# Mutating a minibinder against a Fusobacterium DUF2262 protein

The starting design is a 63-residue minibinder that sits against a DUF2262 domain-containing protein from Fusobacterium. All structures and changes in binding described here are computed predictions, not measurements.

Target sequence: MKLKEIKSILKNSKYFSKVEIEDEVQINGTITLWNRNDVEIFIELDDKDDHINFSEATLKLIEEKLNWIDKNKKLICKTFIEDEGMFYGLNDEIEEQLSKKEKAKIDDLEFSAPLTKEEFSNSLYIAYINFYIEEEGVSCNFDLDCEPDYLFGHLANIELDEDNEILMGGING

Starting binder: MTRKEVLEVLKRAYREGILDPESDEPVEVPSKDGILHVKPFPGGYEVKVGDRYLYIPKRDVRQ

The predicted pose of the binder on its target:
């Protein structure tokens, strides 16, 4: 597909508010996910014989995955809590400090009690998301940031396969 | 190395006294695939594996 055709297809997408295509290498944009309108999106492109591997079918697969992510924050946060373990590690540290003093202090955050799962999950938002066009569909990963900073300056990577299985991609330190 | 493999290395390091949960100091832990760089993190450890870092809770290391 040619660059003009790709721009025309993206202009009609309900998800993209800004779009740039960098030298037929990737699509850069801004989208809304989890009620935040500043989420960056990157779609990696492959140009083979003056044919870019992007189509209306590709965009439909990306939009379906974005819709799934937007509707499944609770499942994604629950899986992050259960499988990555930072929520439990943080609360163990809080409880240990509270056994010795009235308030726990970790970096510039103060705690008078352990966090609830709801408090931790509500702090999480998507900073940016990457898509890769595969022969069998699309795959993506996205980085979770947080406010308050319960990840202490780190981002937590989440990977989704074609069937939306959630895998922990590690932290960015 | 997988997360499970990293966890088993850290468990052994804990049992052998190489990894001290009271220490704030980074530590190098030998493994069959090379040296693991282990950094204390709130409630756990940050371990570099390839281009990524893994978080391992202290509660899992002490089991």
């Amino acid at each position: 597909m040619k660059l003009k055709e790709i721009k025309s297809i993206l202009k009609n997408s309900k998800y993209f508010s800004k779009v740039e295509i960098e030298d037929e290498v990737q699509i850069n944009g801004t989208i809304t996910l989890w009620n935040r309108n500043d989420v960056e999106i990157f779609i990696e492109l492959d140009d083979k014989d003056d044919h870019i591997n992007f189509s209306e079918a590709t965009l439909k697969l990306i939009e379906e995955k974005l819709n799934w992510i937007d509707k499944n924050k609770k499942l994604i946060c629950k899986t992050f809590i259960e499988d990555e373990g930072m929520f439990y590690g943080l609360n163990d540290e809080i409880e240990e400090q509270l056994s010795k003093k009235e308030k726990a202090k970790i970096d510039d955050l103060e705690f008078s009690a352990p966090l609830t799962k709801e408090e931790f999950s509500n702090s999480l938002y998507i900073a940016y998301i990457n898509f890769y066009i595969e022969e069998e569909g699309v795959s993506c990963n996205f980085d979770l940031d947080c406010e308050p900073d319960y990840l202490f300056g780190h981002l937590a990577n989440i990977e989704l396969d074609e069937d939306n299985e959630i895998l922990m991609g590690g932290i960015n330190g | 190395m997988t997360r499970k493999e990293v966890l088993e290395v850290l468990k052994r390091a804990y049992r052998e006294g190489i990894l001290d949960p009271e220490s704030d100091e980074p530590v190098e832990v030998p493994s069959k695939d090379g040296i693991l760089h282990v950094k204390p993190f709130p409630g756990g450890y940050e371990v570099k594996v390839g281009d990524r870092y893994l978080y391992i809770p202290k509660r899992d290391v002490r089991q």

On the binder's fourth strand, Tyr53 pairs backbone to backbone with target Ile171, Arg52 reaches Glu159 and Gly169, Tyr55 lies against Glu84, Gly85 and Met86, and Pro57 touches Gly85. Binder Phe41 and Glu46 meet target His154, while binder Pro42 rests on Ile106 and Phe152. Binder Arg3, Glu22 and Arg59 face the target's helical region.

Each variant is compared with the parent sequence, the best design so far.

## Phe41→Tyr and Arg59→Ser

What happens when both positions receive a hydroxyl-bearing side chain?

Prediction: The variant ranks worse. On the second strand, tyrosine keeps the contacts with target Met86 and His154 and adds a hydrogen bond to the Leu151 backbone. In the second helix, serine gives up arginine's salt bridge to target Asp92 and its packing against Tyr88. Binder Arg3 also loses its hydrogen bond to target Glu84. These losses may outweigh the gain, though neither mutation is isolated.

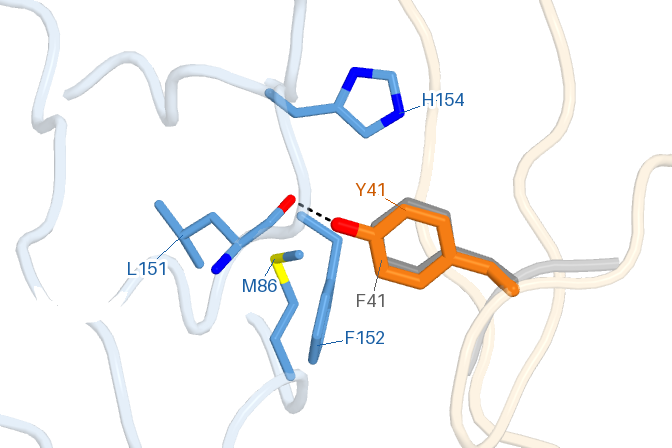
Phe41→Tyr, with the old side chain gray, the new one orange, and target Met86, Leu151, Phe152 and His154 blue. Here and below, any dashes link polar atoms that lie close in one sampled model; the description keeps to bonds found in a majority of the models.

## Tyr53→Gln and Arg59→Gly

How does glutamine in the pairing strand fare alongside glycine in the helix?

Prediction: The ranking is about the same. Gln53 keeps the backbone pairing and packing with target Ile171 and adds a hydrogen bond to the Gly173 backbone. Gly59 makes no lasting contact and binder Arg52 loses its partners, but binder Phe41 gains target Phe152 and binder Tyr55 gains Ile171. Gains and losses may cancel, and the parent sequence stays.

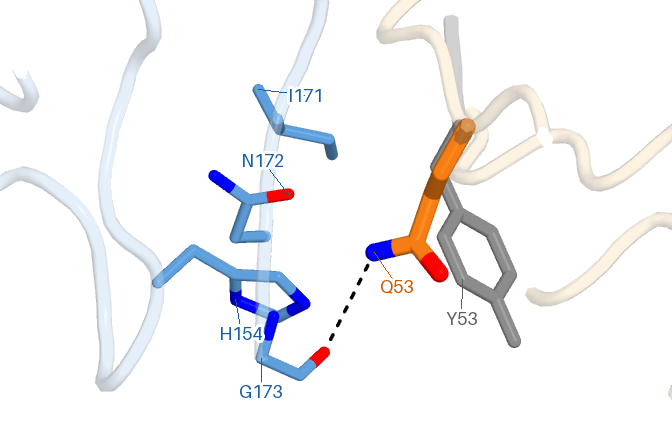
Tyr53→Gln beside target His154, Ile171, Asn172 and Gly173.

## Tyr55→Asn

What follows when a small amide replaces this ring?

Prediction: Binding is predicted to weaken greatly. Asparagine still touches target Glu84 and Met86 but no longer covers Gly85. Glycine leaves the helix backbone exposed, and a broad ring probably fits that surface better than a short polar group.

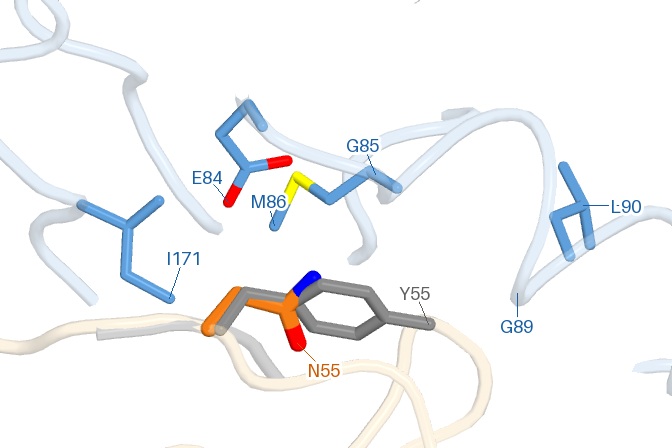
Tyr55→Asn beside target Glu84, Gly85 and Met86.

## Tyr53→Glu and Tyr55→Leu

What if the two strand tyrosines become an acid and a branched hydrocarbon?

Prediction: The variant underperforms badly in silico. It cannot be placed reliably on the target, so its contacts are unknown. Losing the rings against target Ile171 and Gly85 may matter, as may adding negative charge near an acidic protein.

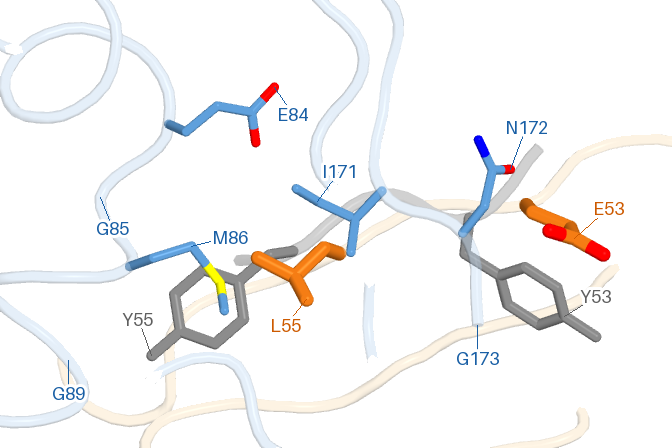
Tyr53→Glu and Tyr55→Leu with target Gly85, Met86 and Ile171.

## Tyr55→Arg

How does a positive side chain fare near target Glu84?

Prediction: This variant ranks far worse. No dependable binding arrangement emerges. Although arginine could in principle pair with glutamate, charge apparently cannot replace tyrosine's fit over target Gly85 and Met86.

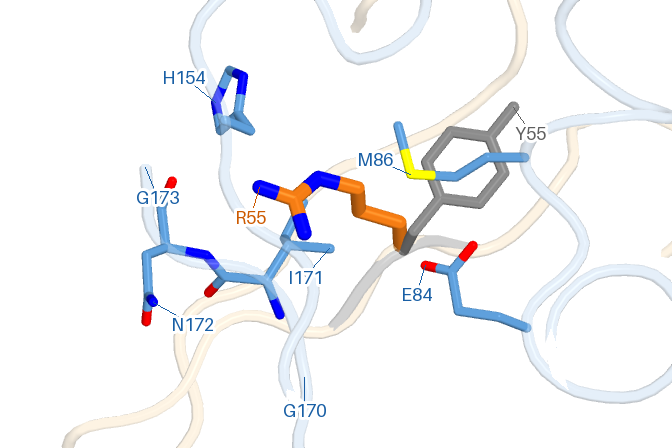
Tyr55→Arg laid onto the parent's pose, near target Glu84, Met86 and Ile171.

## Glu22→Tyr

What comes of removing a loop charge that lies near target Glu96?

Prediction: Predicted binding is essentially unchanged. The like-charge pairing disappears, but tyrosine only grazes Glu96. The repulsion probably costs little, and the mutation is not kept.

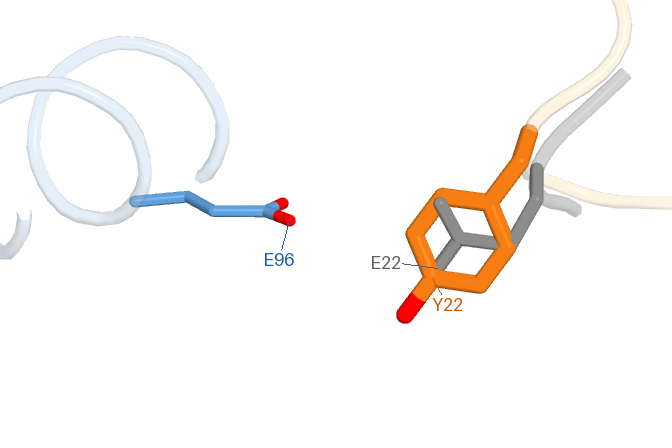
Glu22→Tyr beside target Glu96.

## Arg59→Tyr

What does an aromatic ring do opposite target Tyr88?

Prediction: The variant is predicted to bind more weakly. Tyrosine lies against target Tyr88 and Gly89 but loses the Asp92 salt bridge. That charge pair seems useful, although the neutral result with Gly59 and Gln53 suggests its loss can be offset.

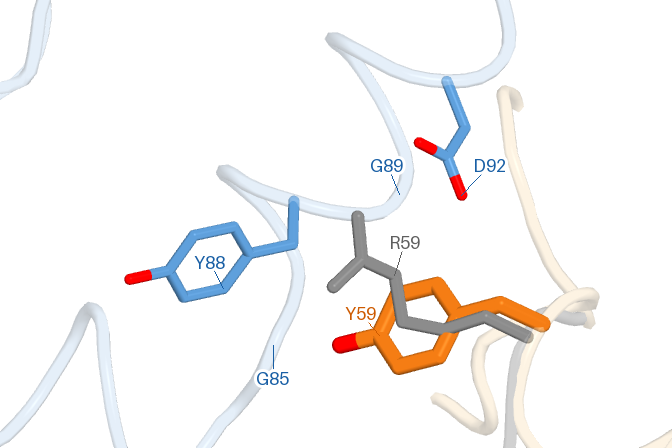
Arg59→Tyr beside target Tyr88, Gly89 and Asp92.

## Tyr53→Ile and Tyr55→His

How do a strand-favoring residue and a smaller ring perform together?

Prediction: The pair is predicted to destabilize the complex severely. The parent's contacts with target Ile171 and Gly85 give way to an uncertain placement. The single mutations at binder position 55 make histidine a suspect, but isoleucine may contribute.

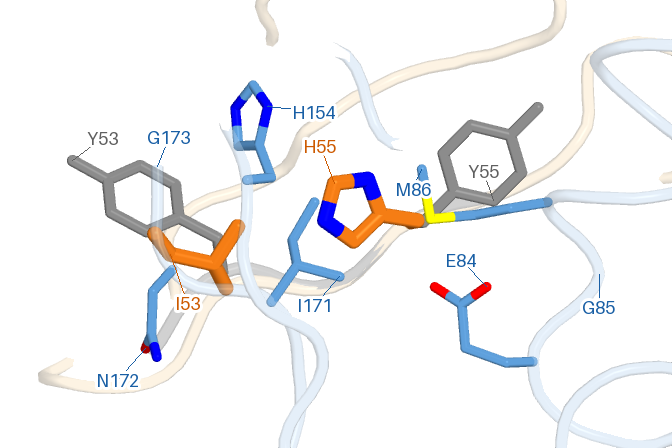
Tyr53→Ile and Tyr55→His laid onto the parent's pose, near target Gly85, Met86 and Ile171.

## Tyr55→Glu and Arg59→Ala

What results from adding an acid and removing a base?

Prediction: Much weaker binding is expected. With no trustworthy structure, the explanation rests on chemistry: glutamate would sit near target Glu84, and alanine cannot form arginine's salt bridge to Asp92.

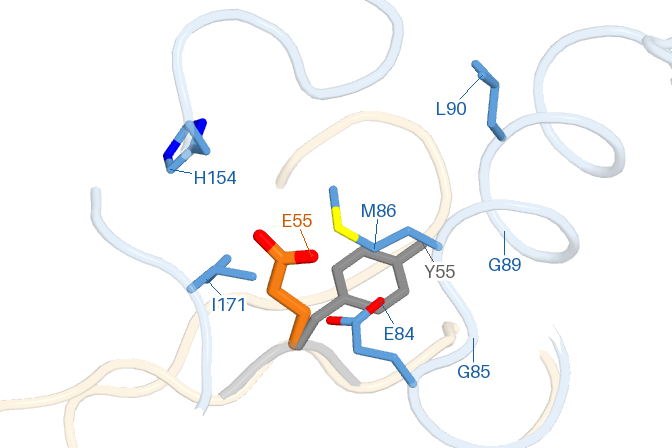
Tyr55→Glu laid onto the parent's pose, near target Glu84, Gly85 and Met86.

## Glu46→Lys

What does reversing a charge on the third strand do?

Prediction: The variant outperforms the parent sequence in silico. Like glutamate, lysine hydrogen bonds to target His154, and it also lies against Ile171. Binder Phe41, Arg52 and Tyr53 gain packing with target Phe152, Asn157 and Gly173, respectively. Binder Arg3 loses its bond to Glu84, and Arg52 its Glu159 salt bridge and Gly169 packing. A longer, positive side chain plausibly suits this acidic target. Lys46 is carried forward.

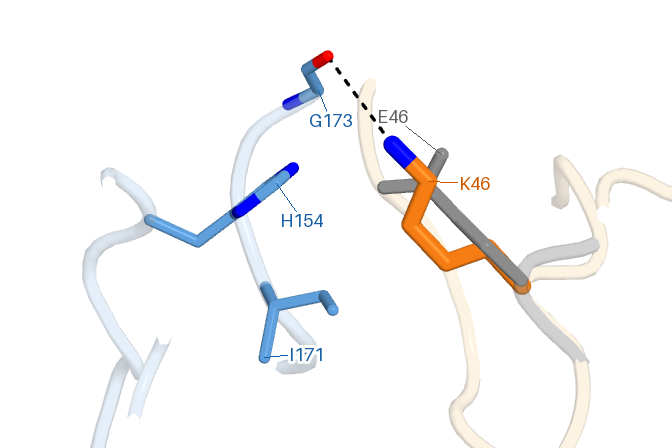
Glu46→Lys beside target His154, Ile171 and Gly173.

## Arg3→Lys and Phe41→Met

What if one base replaces another in the first helix while a ring becomes a flexible chain?

Prediction: The variant is predicted to bind more tightly. Where Arg3 only brushes target Asp83 and Glu84, Lys3 hydrogen bonds to both backbones. Met41 keeps target His154 and trades Met86 and Phe152 for Ile171. Binder Tyr53 gains target Asn172, while binder Tyr55 loses Glu84. The new bonds or methionine's adaptable shape could be responsible, and both mutations join the parent sequence.

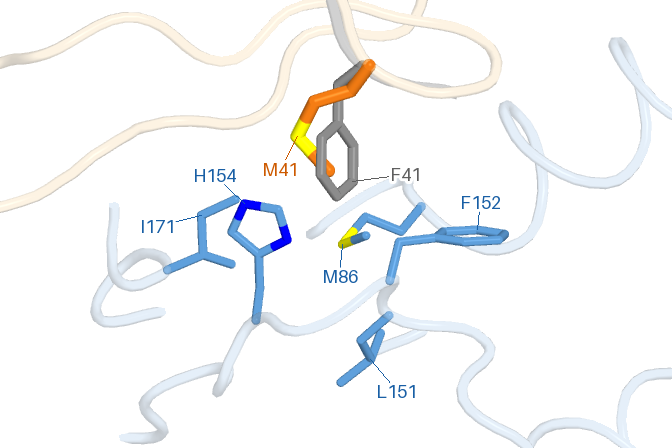
Phe41→Met among target Met86, Phe152, His154 and Ile171.

## Pro42→Leu and Arg52→Ala

How does a larger loop residue combine with a trimmed strand residue?

Prediction: The combination ranks far worse. Leu42 keeps target Phe152 and gains a backbone hydrogen bond with Leu90, but loses Ile106. Binder Tyr53 loses target Asn172 and Gly173, although binder Met41 and Lys46 gain Met86 and Ile171. Position 52 hardly meets the target before or after, so proline's removal is the likelier cause, though it is not isolated.

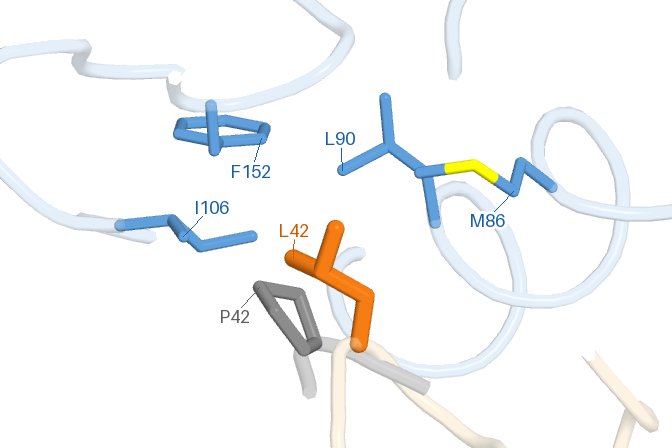
Pro42→Leu beside target Leu90, Ile106 and Phe152.

## Pro42→Lys

What happens with lysine alone at this loop position?

Prediction: The mutation is predicted to weaken binding sharply. The binder has no well-defined position on the target. Proline's compact, rigid ring probably suits the nonpolar target residues Ile106 and Phe152 and holds the loop in shape, as neither lysine nor leucine would.

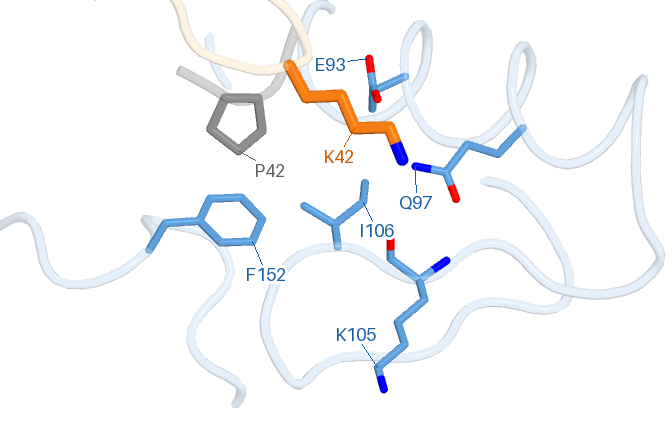
Pro42→Lys laid onto the parent's pose, near target Glu93, Ile106 and Phe152.

## Met41→Tyr and Gly43→Glu

What is the effect of changing both neighbors of binder Pro42?

Prediction: The variant underperforms heavily in silico. Its contacts cannot be assigned. In the parent, Met41 rests on target His154 and Ile171, and Gly43 skims Gly89 and Glu93. Glutamate might crowd that space or repel Glu93, but Tyr41 also appears in an earlier variant that ranks worse.

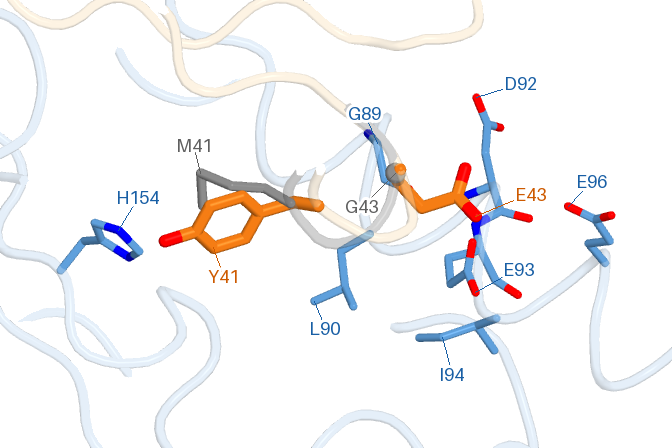
Met41→Tyr and Gly43→Glu laid onto the parent's pose, near target Gly89, Glu93 and His154.

## Pro42→Lys and Tyr55→Phe

What if the loop lysine accompanies removal of tyrosine's hydroxyl?

Prediction: The pair ranks far below the parent sequence. No reliable complex shows whether phenylalanine still covers target Gly85 and Met86. Since Pro42→Lys alone causes a large drop, this says little about the hydroxyl.

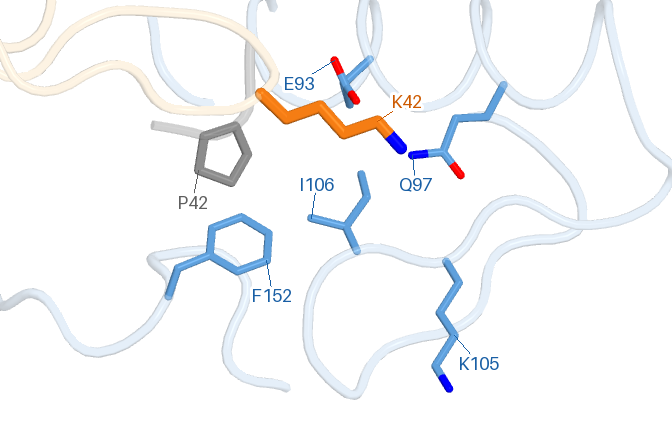
Pro42→Lys overlaid on the parent's pose, with target Ile106 and Phe152.

## Tyr55→Arg in the current parent sequence

How does this arginine fare with binder Lys3, Met41 and Lys46 present?

Prediction: It is again predicted to bind far more weakly. Tyrosine's packing on target Gly85 and Met86 is replaced by no credible arrangement, suggesting that the preference for tyrosine holds in both backgrounds.

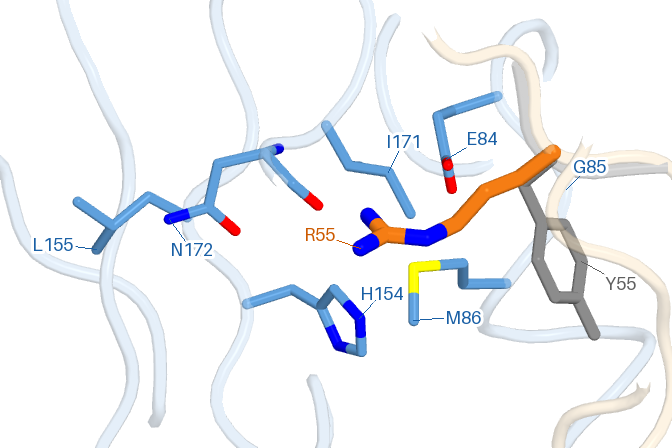
Tyr55→Arg laid onto the parent's pose, near target Glu84, Gly85 and Met86.

## What this target wants from a binder

The best design carries Arg3→Lys, Phe41→Met and Glu46→Lys. It ranks far better than the start, and its interface is predicted with confidence.

Final binder: MTKKEVLEVLKRAYREGILDPESDEPVEVPSKDGILHVKPMPGGYKVKVGDRYLYIPKRDVRQ

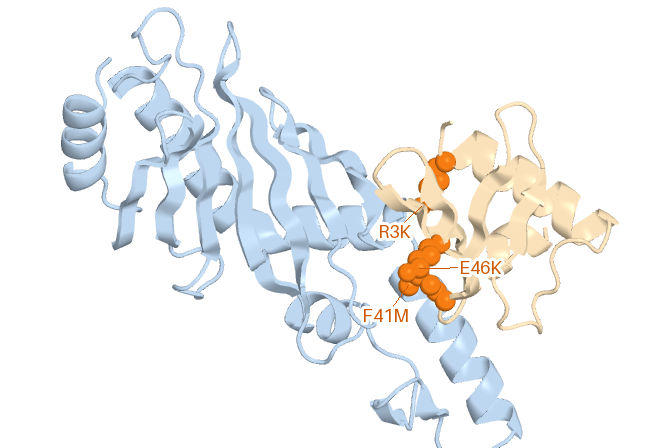
The final complex, with the target pale blue, the binder pale orange and the mutated side chains as orange spheres.

The predictions favor keeping binder Tyr55 over target Gly85 and Met86, with Pro57 alongside, and binder Pro42 against target Ile106 and Phe152. Binder position 53 pairs with target Ile171 through its backbone, which both tyrosine and glutamine can support.

Around this core, they favor positive side chains: Lys46 bonding to target His154 and Gly173, Lys3 to the Asp83 and Glu84 backbones, and Arg59 to Asp92. Flexible, nonpolar Met41 fits against target His154 and Ile171, though its benefit cannot be separated from that of Lys3.

The predictions argue most strongly against replacing binder Tyr55 or Pro42, even with positive residues, and against combining Tyr41 with Glu43. On this acidic target, added positive charge appears to help only where it preserves the close packing.